# Fitting a helical minibinder to a DUF1579 protein

How can a binder cover a site that mixes greasy side chains with charged ones, and helices with strands and loops? Burying hydrocarbon is generally favorable, but a polar group that gives up water needs a new partner. This is the problem facing a 93-residue minibinder against a DUF1579 domain-containing protein from Geothrix, whose sequence here may represent a single domain.

Target: MRRVLPLLLPVMLGAMSPADRTPEQRQFDFWVGDWEVRDAKGQRLGHNRVVALLDGAVLQEHWQGSQGGSGTSLNAYLPARKAWRQCWVDAKGGSLDLMGGLEGASMVLRGTTEGPKGRLLERITWTPLPDGRVRQLWEQSPDSGATWTVSFDGYYSRVKP

Starting binder: EEEEAEELLLALLGVETFEEFLEAAERLQEIAAEKGLDSASMRGIAYAFQNFAYTFAKYDEEGNDEGYASAAEEMREYVEEAKDVFREFLSES

Modelled complex:
């Protein structure tokens, strides 16, 4: 039995005011926050501060890795494309352009880059976990999606106020 | 509180329609708000349920039966994990 979903869950979470935003614009709100990021073994990978801009229409990421890497991204839902877009740039001139949307509870964004052995497919998945963490899994495929390897697998825990 | 939260989790496991899912998820958020339970776990669960709701609506509108079934299975797994988080959360209150 299937139905068109009215976007009904109330904005009772308190962290983001949704007064004038569309339901689609709220889909990535789980990533807003001040985060310490660790791998599954507890090793610190970095710190990420994700803030809402333009009354919540845009999310901006400020990444600082434990090994010195840094970057930023802008993230927004594009109604004409019915998709989310991320534009990432880092301090060393690296970049990613990604598009996608929700799959299950997760935000899944995809793109391509040029690697040493040719075109790489990029897939990044953010999942809100039941314990309040967020998992970010970044995968790459050098063979058009036949196999995928993990480039980054981080677990976000909120920094206490 | 424990009994009410457990009843909601059991209801989520038994839902057959998307409307039932929405009702259970909304009630869970109301209980959290009424009890002043502003934990990271409750916010994470609320975000996930909202996103599942959107995913089901999208796949239904697109006629994507495989995506819908996959999301439903993913939701059931999520609910099982969330039950342990709820029980731990309530035992700490």
């Amino acid at each position: 039995m299937r139905r068109v979903l009215p976007l009904l869950l109330p904005v009772m979470l308190g962290a983001m005011s949704p007064a004038d935003r569309t339901p689609e614009q709220r889909q990535f709100d789980f990533w807003v926050g001040d985060w310490e990021v660790r791998d599954a073994k507890g090793q610190r990978l970095g710190h990420n501060r994700v803030v809402a801009l333009l009354d919540g229409a845009v999310l901006q990421e400020h990444w600082q890795g434990s090994q010195g890497g840094s970057g930023t991204s802008l993230n927004a839902y594009l109604p004409a494309r019915k998709a989310w877009r991320q534009c990432w740039v880092d301090a060393k001139g690296g970049s990613l352009d990604l598009m996608g949307g929700l799959e299950g509870a997760s935000m899944v964004l995809r793109g391509t880059t040029e690697g040493p052995k040719g075109r790489l497919l990029e897939r990044i998945t953010w999942t809100p976990l039941p314990d309040g963490r967020v998992r970010q899994l970044w995968e790459q495929s050098p063979d058009s999606g036949a196999t995928w390897t993990v480039s980054f697998d981080g677990y976000y825990s909120r920094v206490k106020p | 509180e424990e009994e009410e939260a457990e009843e909601l989790l059991l209801a989520l496991l038994g839902v057959e329609t998307f409307e039932e899912f929405l009702e259970a998820a909304e009630r869970l958020q109301e209980i959290a708000a009424e009890k002043g339970l502003d934990s990271a776990s409750m916010r994470g669960i609320a975000y996930a349920f909202q996103n599942f709701a959107y995913t089901f609506a999208k796949y239904d509108e697109e006629g994507n039966d495989e995506g819908y079934a996959s999301a439903a299975e993913e939701m059931r797994e999520y609910v099982e994990e969330a039950k342990d988080v709820f029980r731990e959360f309530l035992s700490e209150s």

All structures and binding effects here are computed estimates, untested by experiment. Each variant makes swaps in the binder and is compared with the reference, the best design up to that point.

## 1. Positions 19, 47 and 48

What follows from E19->K in helix 2, with Y47->M and A48->M in helix 3?

Predicted affinity is far lower. Position 19 loses its salt bridge with target R3, as expected when an acid becomes a base. M47 keeps tyrosine's contacts with target D29 and F30 but loses L13, while M48 reaches target P130. The charge reversal may contribute, though it is not tested alone.

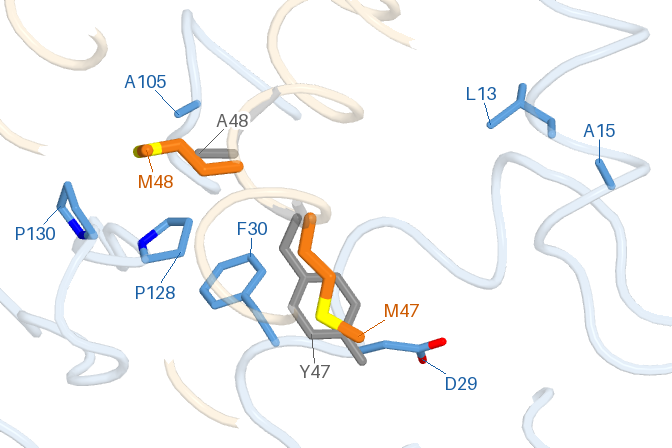
Y47->M and A48->M near target L13, D29, F30 and P130, with old side chains gray, new ones orange and target residues blue. The close-ups each come from a single predicted structure, whose polar contacts are dashed; only those that persist from model to model count as bonds in the text.

## 2. Position 53

How does A53->G in helix 3 fare?

The swap is predicted to be tolerated, and the reference stays. Alanine only grazes target L5, and glycine makes no lasting contact, so the methyl group probably adds little.

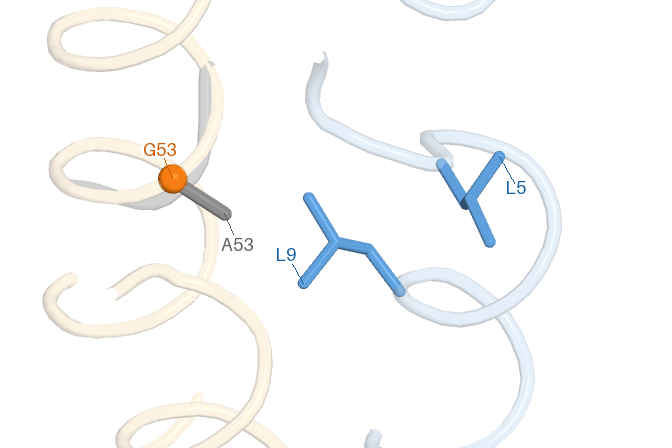
A53->G beside target L5 and L9.

## 3. Positions 29, 47 and 74

What do Q29->I, Y47->K and E74->M, in helices 2, 3 and 4 respectively, do together?

They are predicted to improve binding, and this variant becomes the reference. I29 settles against target M12, a nonpolar neighbor that glutamine only brushed. K47 gives up target L13 and D29 but still lies against F30, presumably through its hydrocarbon stem. M74 remains peripheral, though it removes an acid from near target E103. Elsewhere, binder D60 gains a salt bridge with target R3. No single swap can be credited.

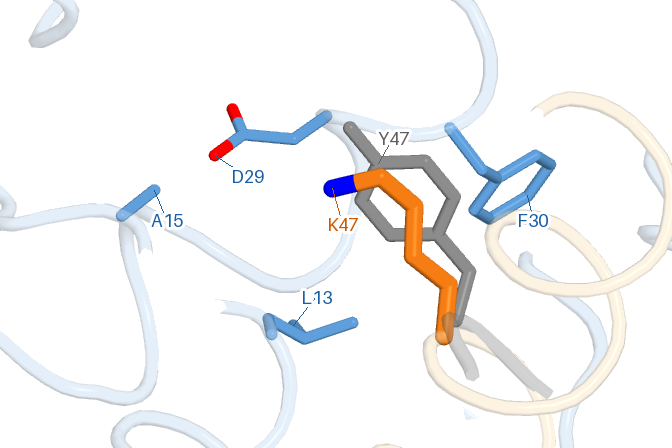
Y47->K among target L13, D29 and F30.

## 4. Positions 50, 52 and 54

How does helix 3 respond to Q50->R, F52->Y and Y54->F?

The variant is predicted to bind worse. R50 trades glutamine's light contact with target L9 and L13 for a glancing approach to R26, a like charge. Y52 covers target G104 and A105 as before. F54 still packs but lacks the hydroxyl that hydrogen-bonded to target E24. The binder also shifts, blurring the cause.

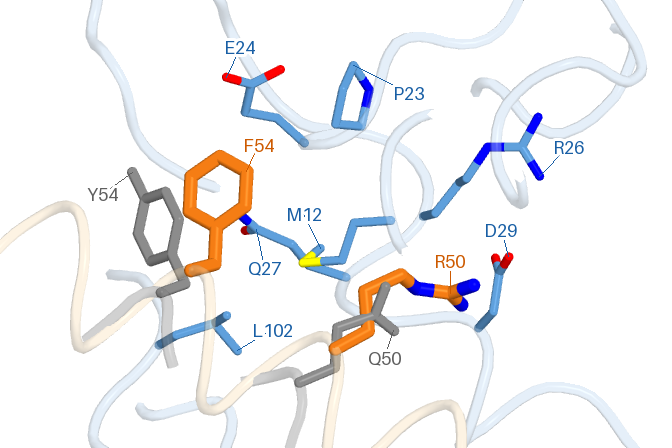
Y54->F and Q50->R near target E24, R26, Q27 and L102.

## 5. Positions 44, 45 and 48

What happens with G44->D, I45->F and A48->Q in helix 3?

This combination is inferior by the score. F45 retains contact with target P130 and Q48 reaches P128, but D44, like the glycine before it, hardly engages the target. Binder K47 loses target F30, and binder N51 its hydrogen bond to the target's A105 backbone. The larger side chains may disturb how the helix seats.

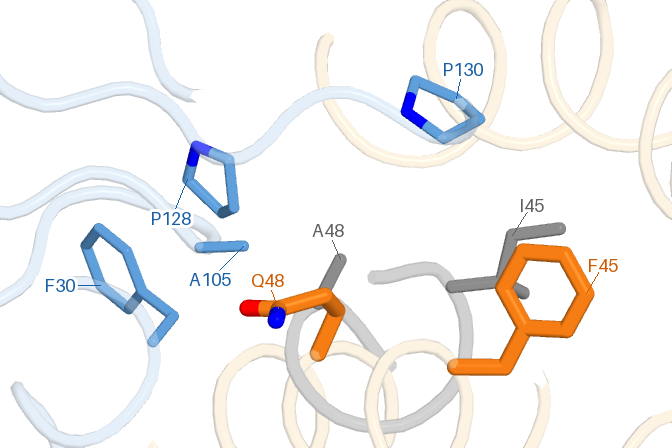
A48->Q and I45->F near target P128 and P130.

## 6. Position 43

What is the effect of R43->Y in helix 3?

Predicted affinity is about the same, so the reference stands. Arginine has no persistent contact, whereas tyrosine hydrogen-bonds to the backbone of target D29. The new bond may merely replace one with water.

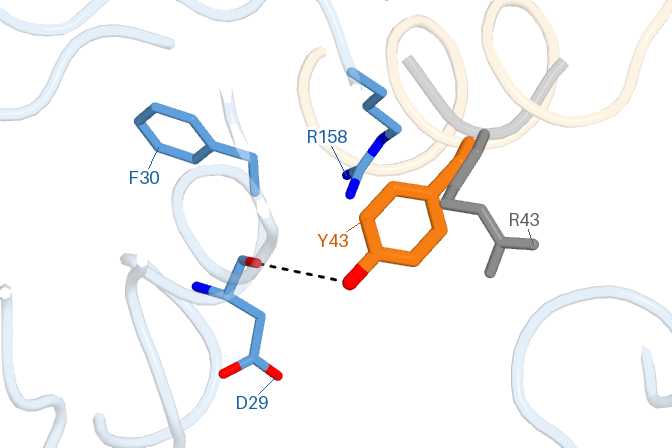
R43->Y near target D29, F30 and R158.

## 7. Position 29

How does I29->M in helix 2 compare?

It is predicted to be tolerated but is not kept. Methionine gives up isoleucine's contact with target M12 and only skims L8. Binder K47 gains a salt bridge with target D29, while binder D60 loses its own with target R3. Either these changes offset each other, or the M12 contact matters little.

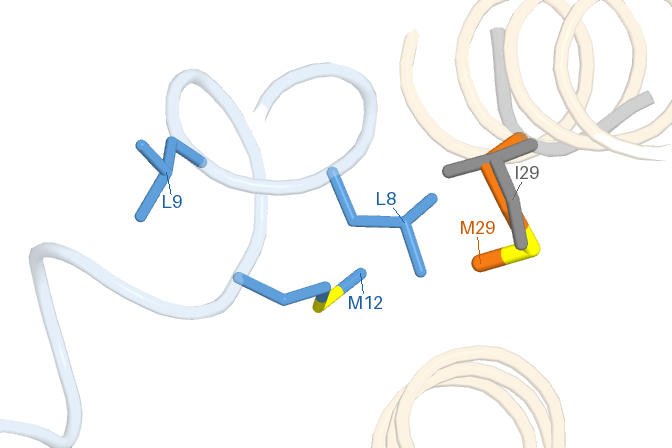
I29->M beside target L8, L9 and M12.

## 8. Positions 26, 30 and 58

What comes of E26->Y and E30->M in helix 2, plus K58->S in helix 3?

The set is predicted to be severely damaging. In the reference, binder E26 and K58 lightly touch target L8 and L102 respectively, and binder E30 has no regular partner. The variant cannot be placed reliably on the target, and those sparse contacts do not explain why.

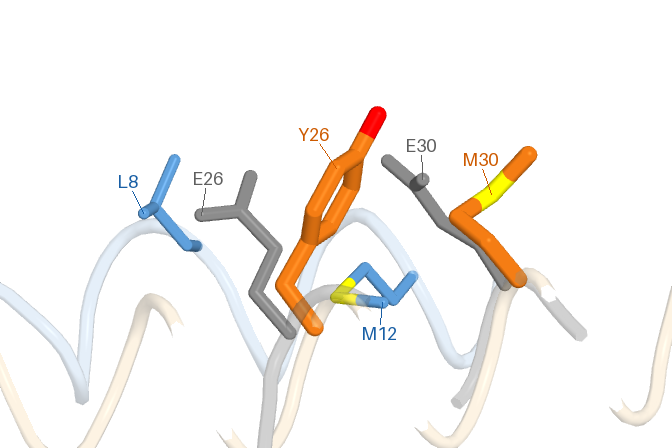
E26->Y and E30->M overlaid on the reference pose, near target L8 and M12.

## 9. Positions 50, 55 and 78

Where do Q50->H and T55->Q in helix 3, with Y78->R in helix 4, lead?

The variant is predicted to bind far worse, and its placement is uncertain. In the reference, Q50 grazes target L9 and L13, T55 fits against target G104 and hydrogen-bonds to its backbone, and Y78 rests on target P130. Longer glutamine or charged arginine may suit those close fits poorly, but neither is isolated.

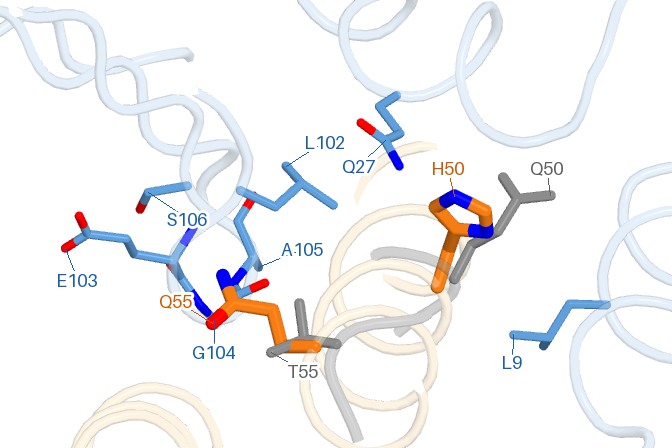
Q50->H and T55->Q overlaid on the reference pose, near target L9, Q27 and G104.

## 10. Positions 41, 43 and 59

What results from S41->Q, R43->S and Y59->V in helix 3?

Predicted affinity is much lower, with no dependable binding geometry. Binder R43 and Y59 have little contact to lose, whereas S41 sits against target D131. Glutamine might crowd that loop, or valine might weaken the helix; the cause is unresolved.

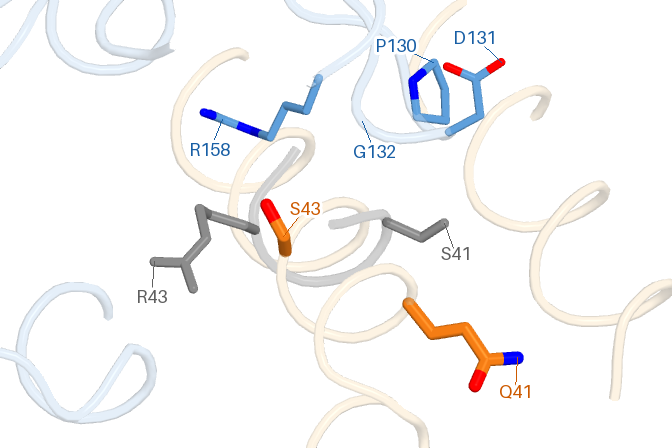
S41->Q and R43->S overlaid on the reference pose, near target D131 and R158.

## 11. Position 41

What about S41->A alone in helix 3?

Binding is predicted to be essentially unchanged, and the reference keeps serine. Alanine also nestles against target D131, suggesting that the hydroxyl is dispensable in this context.

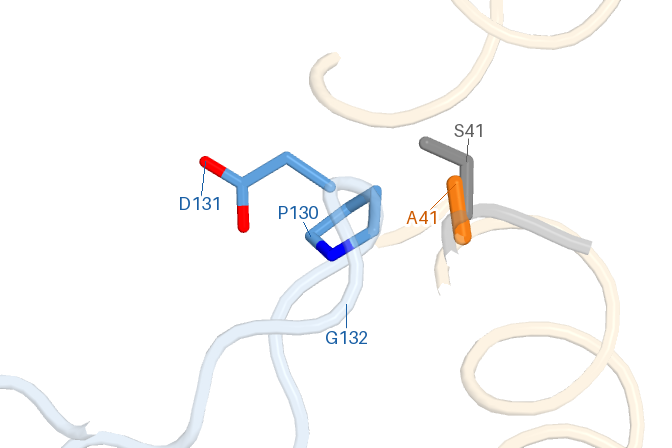
S41->A beside target P130, D131 and G132.

## 12. Position 44

What does G44->N do in helix 3?

This variant is superior by the score and becomes the reference. Glycine scarcely meets target P128 and L129. Asparagine packs against P128 and G132 and hydrogen-bonds to the backbone of target L129, G132 and R133. Binder S41, K47 and Y78 also gain bonds to the target backbone, at P130, R26 and P128 respectively.

A neutral amide both donates and accepts hydrogen bonds, which probably suits this turn. The similarly sized aspartate in variant 5 cannot donate through its charged side chain and formed no such network, although other swaps accompanied it.

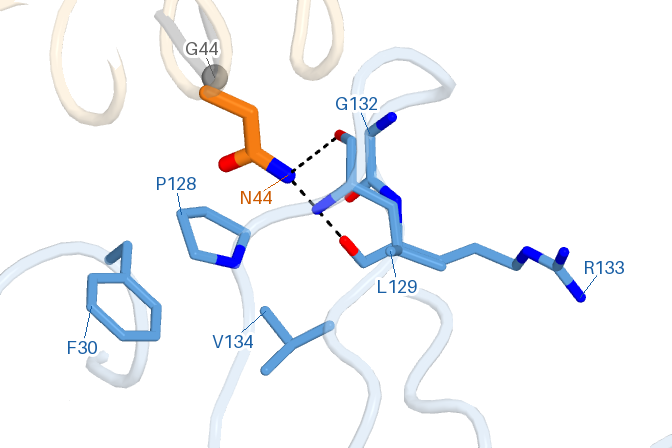
G44->N among target P128, L129, G132 and R133.

## 13. Positions 40, 58 and 93

How do A40->D and K58->R in helix 3 fare with S93->Q at the chain's end?

Together they are predicted to be neutral and are not retained. D40 keeps alanine's contact with target G132 and adds salt bridges to R158 and K160. R58 turns a faint contact with target L102 into a backbone hydrogen bond, while position 93 stays clear. The cost of shedding water may cancel these polar gains.

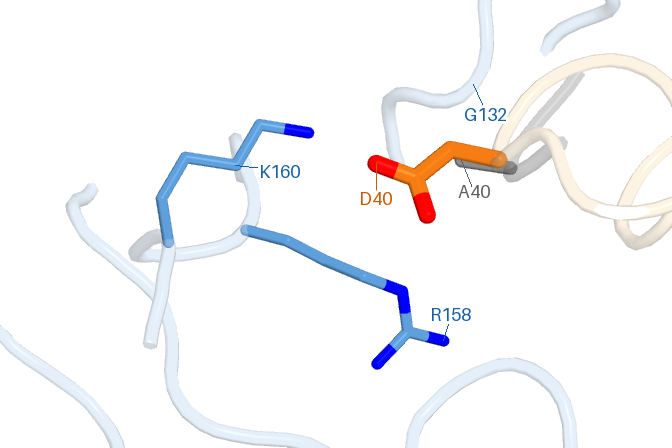
A40->D near target G132, R158 and K160.

## 14. Positions 18, 52 and 78

What is the outcome of F18->L, F52->L and Y78->M, in helices 2, 3 and 4 respectively?

They are predicted to impair binding. L18 finds a new contact with target M1, and L52 still covers target G104 and A105. M78 touches target A105 and P130 but cannot reproduce tyrosine's hydrogen bond to the P128 backbone. That loss may matter, although all these swaps remove aromatic rings and the binder shifts.

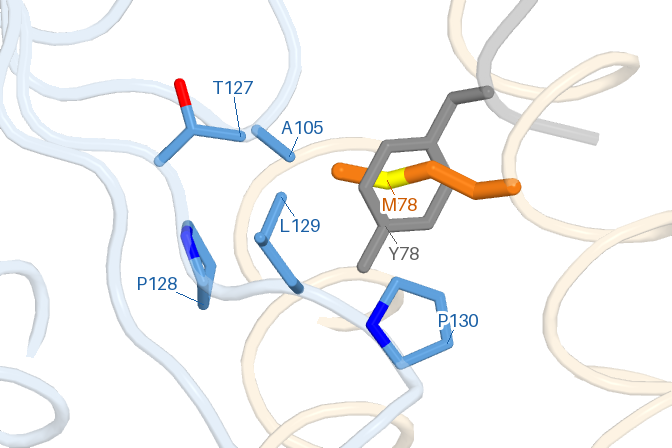
Y78->M near target A105, P128 and P130.

## 15. Position 40

How does A40->N in helix 3 perform?

Predicted affinity stays level, leaving the reference in place. Asparagine keeps the contact with target G132 and adds packing and a hydrogen bond with R158. As with aspartate, pairing with this flexible target side chain seems to offer little.

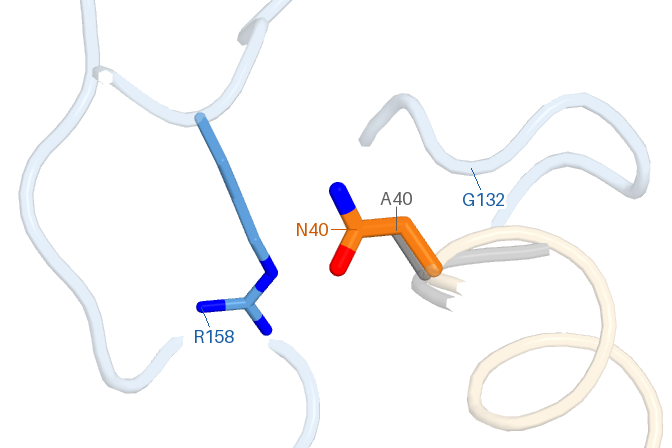
A40->N beside target G132 and R158.

## What this target favors

The best design is variant 12, which carries Q29->I, G44->N, Y47->K and E74->M. It is predicted to bind better than the start, with a confidently modeled interface.

Final binder: EEEEAEELLLALLGVETFEEFLEAAERLIEIAAEKGLDSASMRNIAKAFQNFAYTFAKYDEEGNDEGYASAAEMMREYVEEAKDVFREFLSES

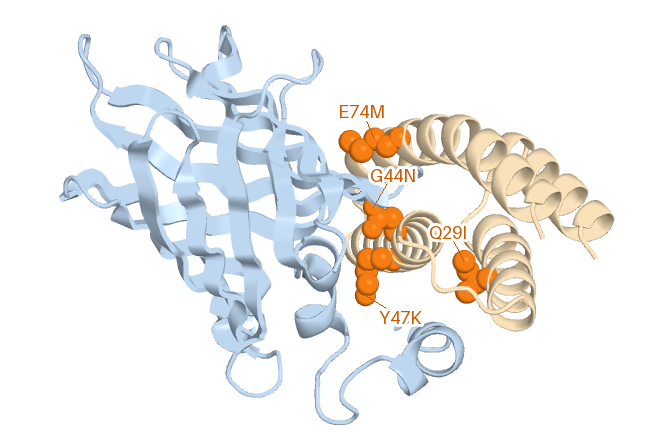
The final complex, with the target pale blue, the binder pale orange and side chains that differ from the start as orange spheres.

The predictions favor an interface carried by helix 3. The clearest preference is for asparagine at binder position 44, bonding to the target backbone around L129 to R133. Nearby, binder I45, Y78, A82 and V85 supply nonpolar surface for target P130, and a small serine or alanine fits at binder position 41.

Further along, the polar binder residues N51 and T55 bond to the target backbone at Q27, G104 and A105. Binder F52 covers target G104 and A105, while Y54 lies over target Q27 and L102. At binder position 47, lysine combines packing against target F30 with a bond to the R26 backbone. Isoleucine or methionine serves at binder position 29, and the binder's acidic E19 and D60 pair with target R2 in the final model.

The predictions argue for caution in reversing the charge at binder position 19, enlarging 41 or 55, placing an acid at 44, or replacing the tyrosines at 54 and 78, though each warning rests on combined swaps. Extra polar contacts from binder positions 40 and 43 bring no predicted benefit.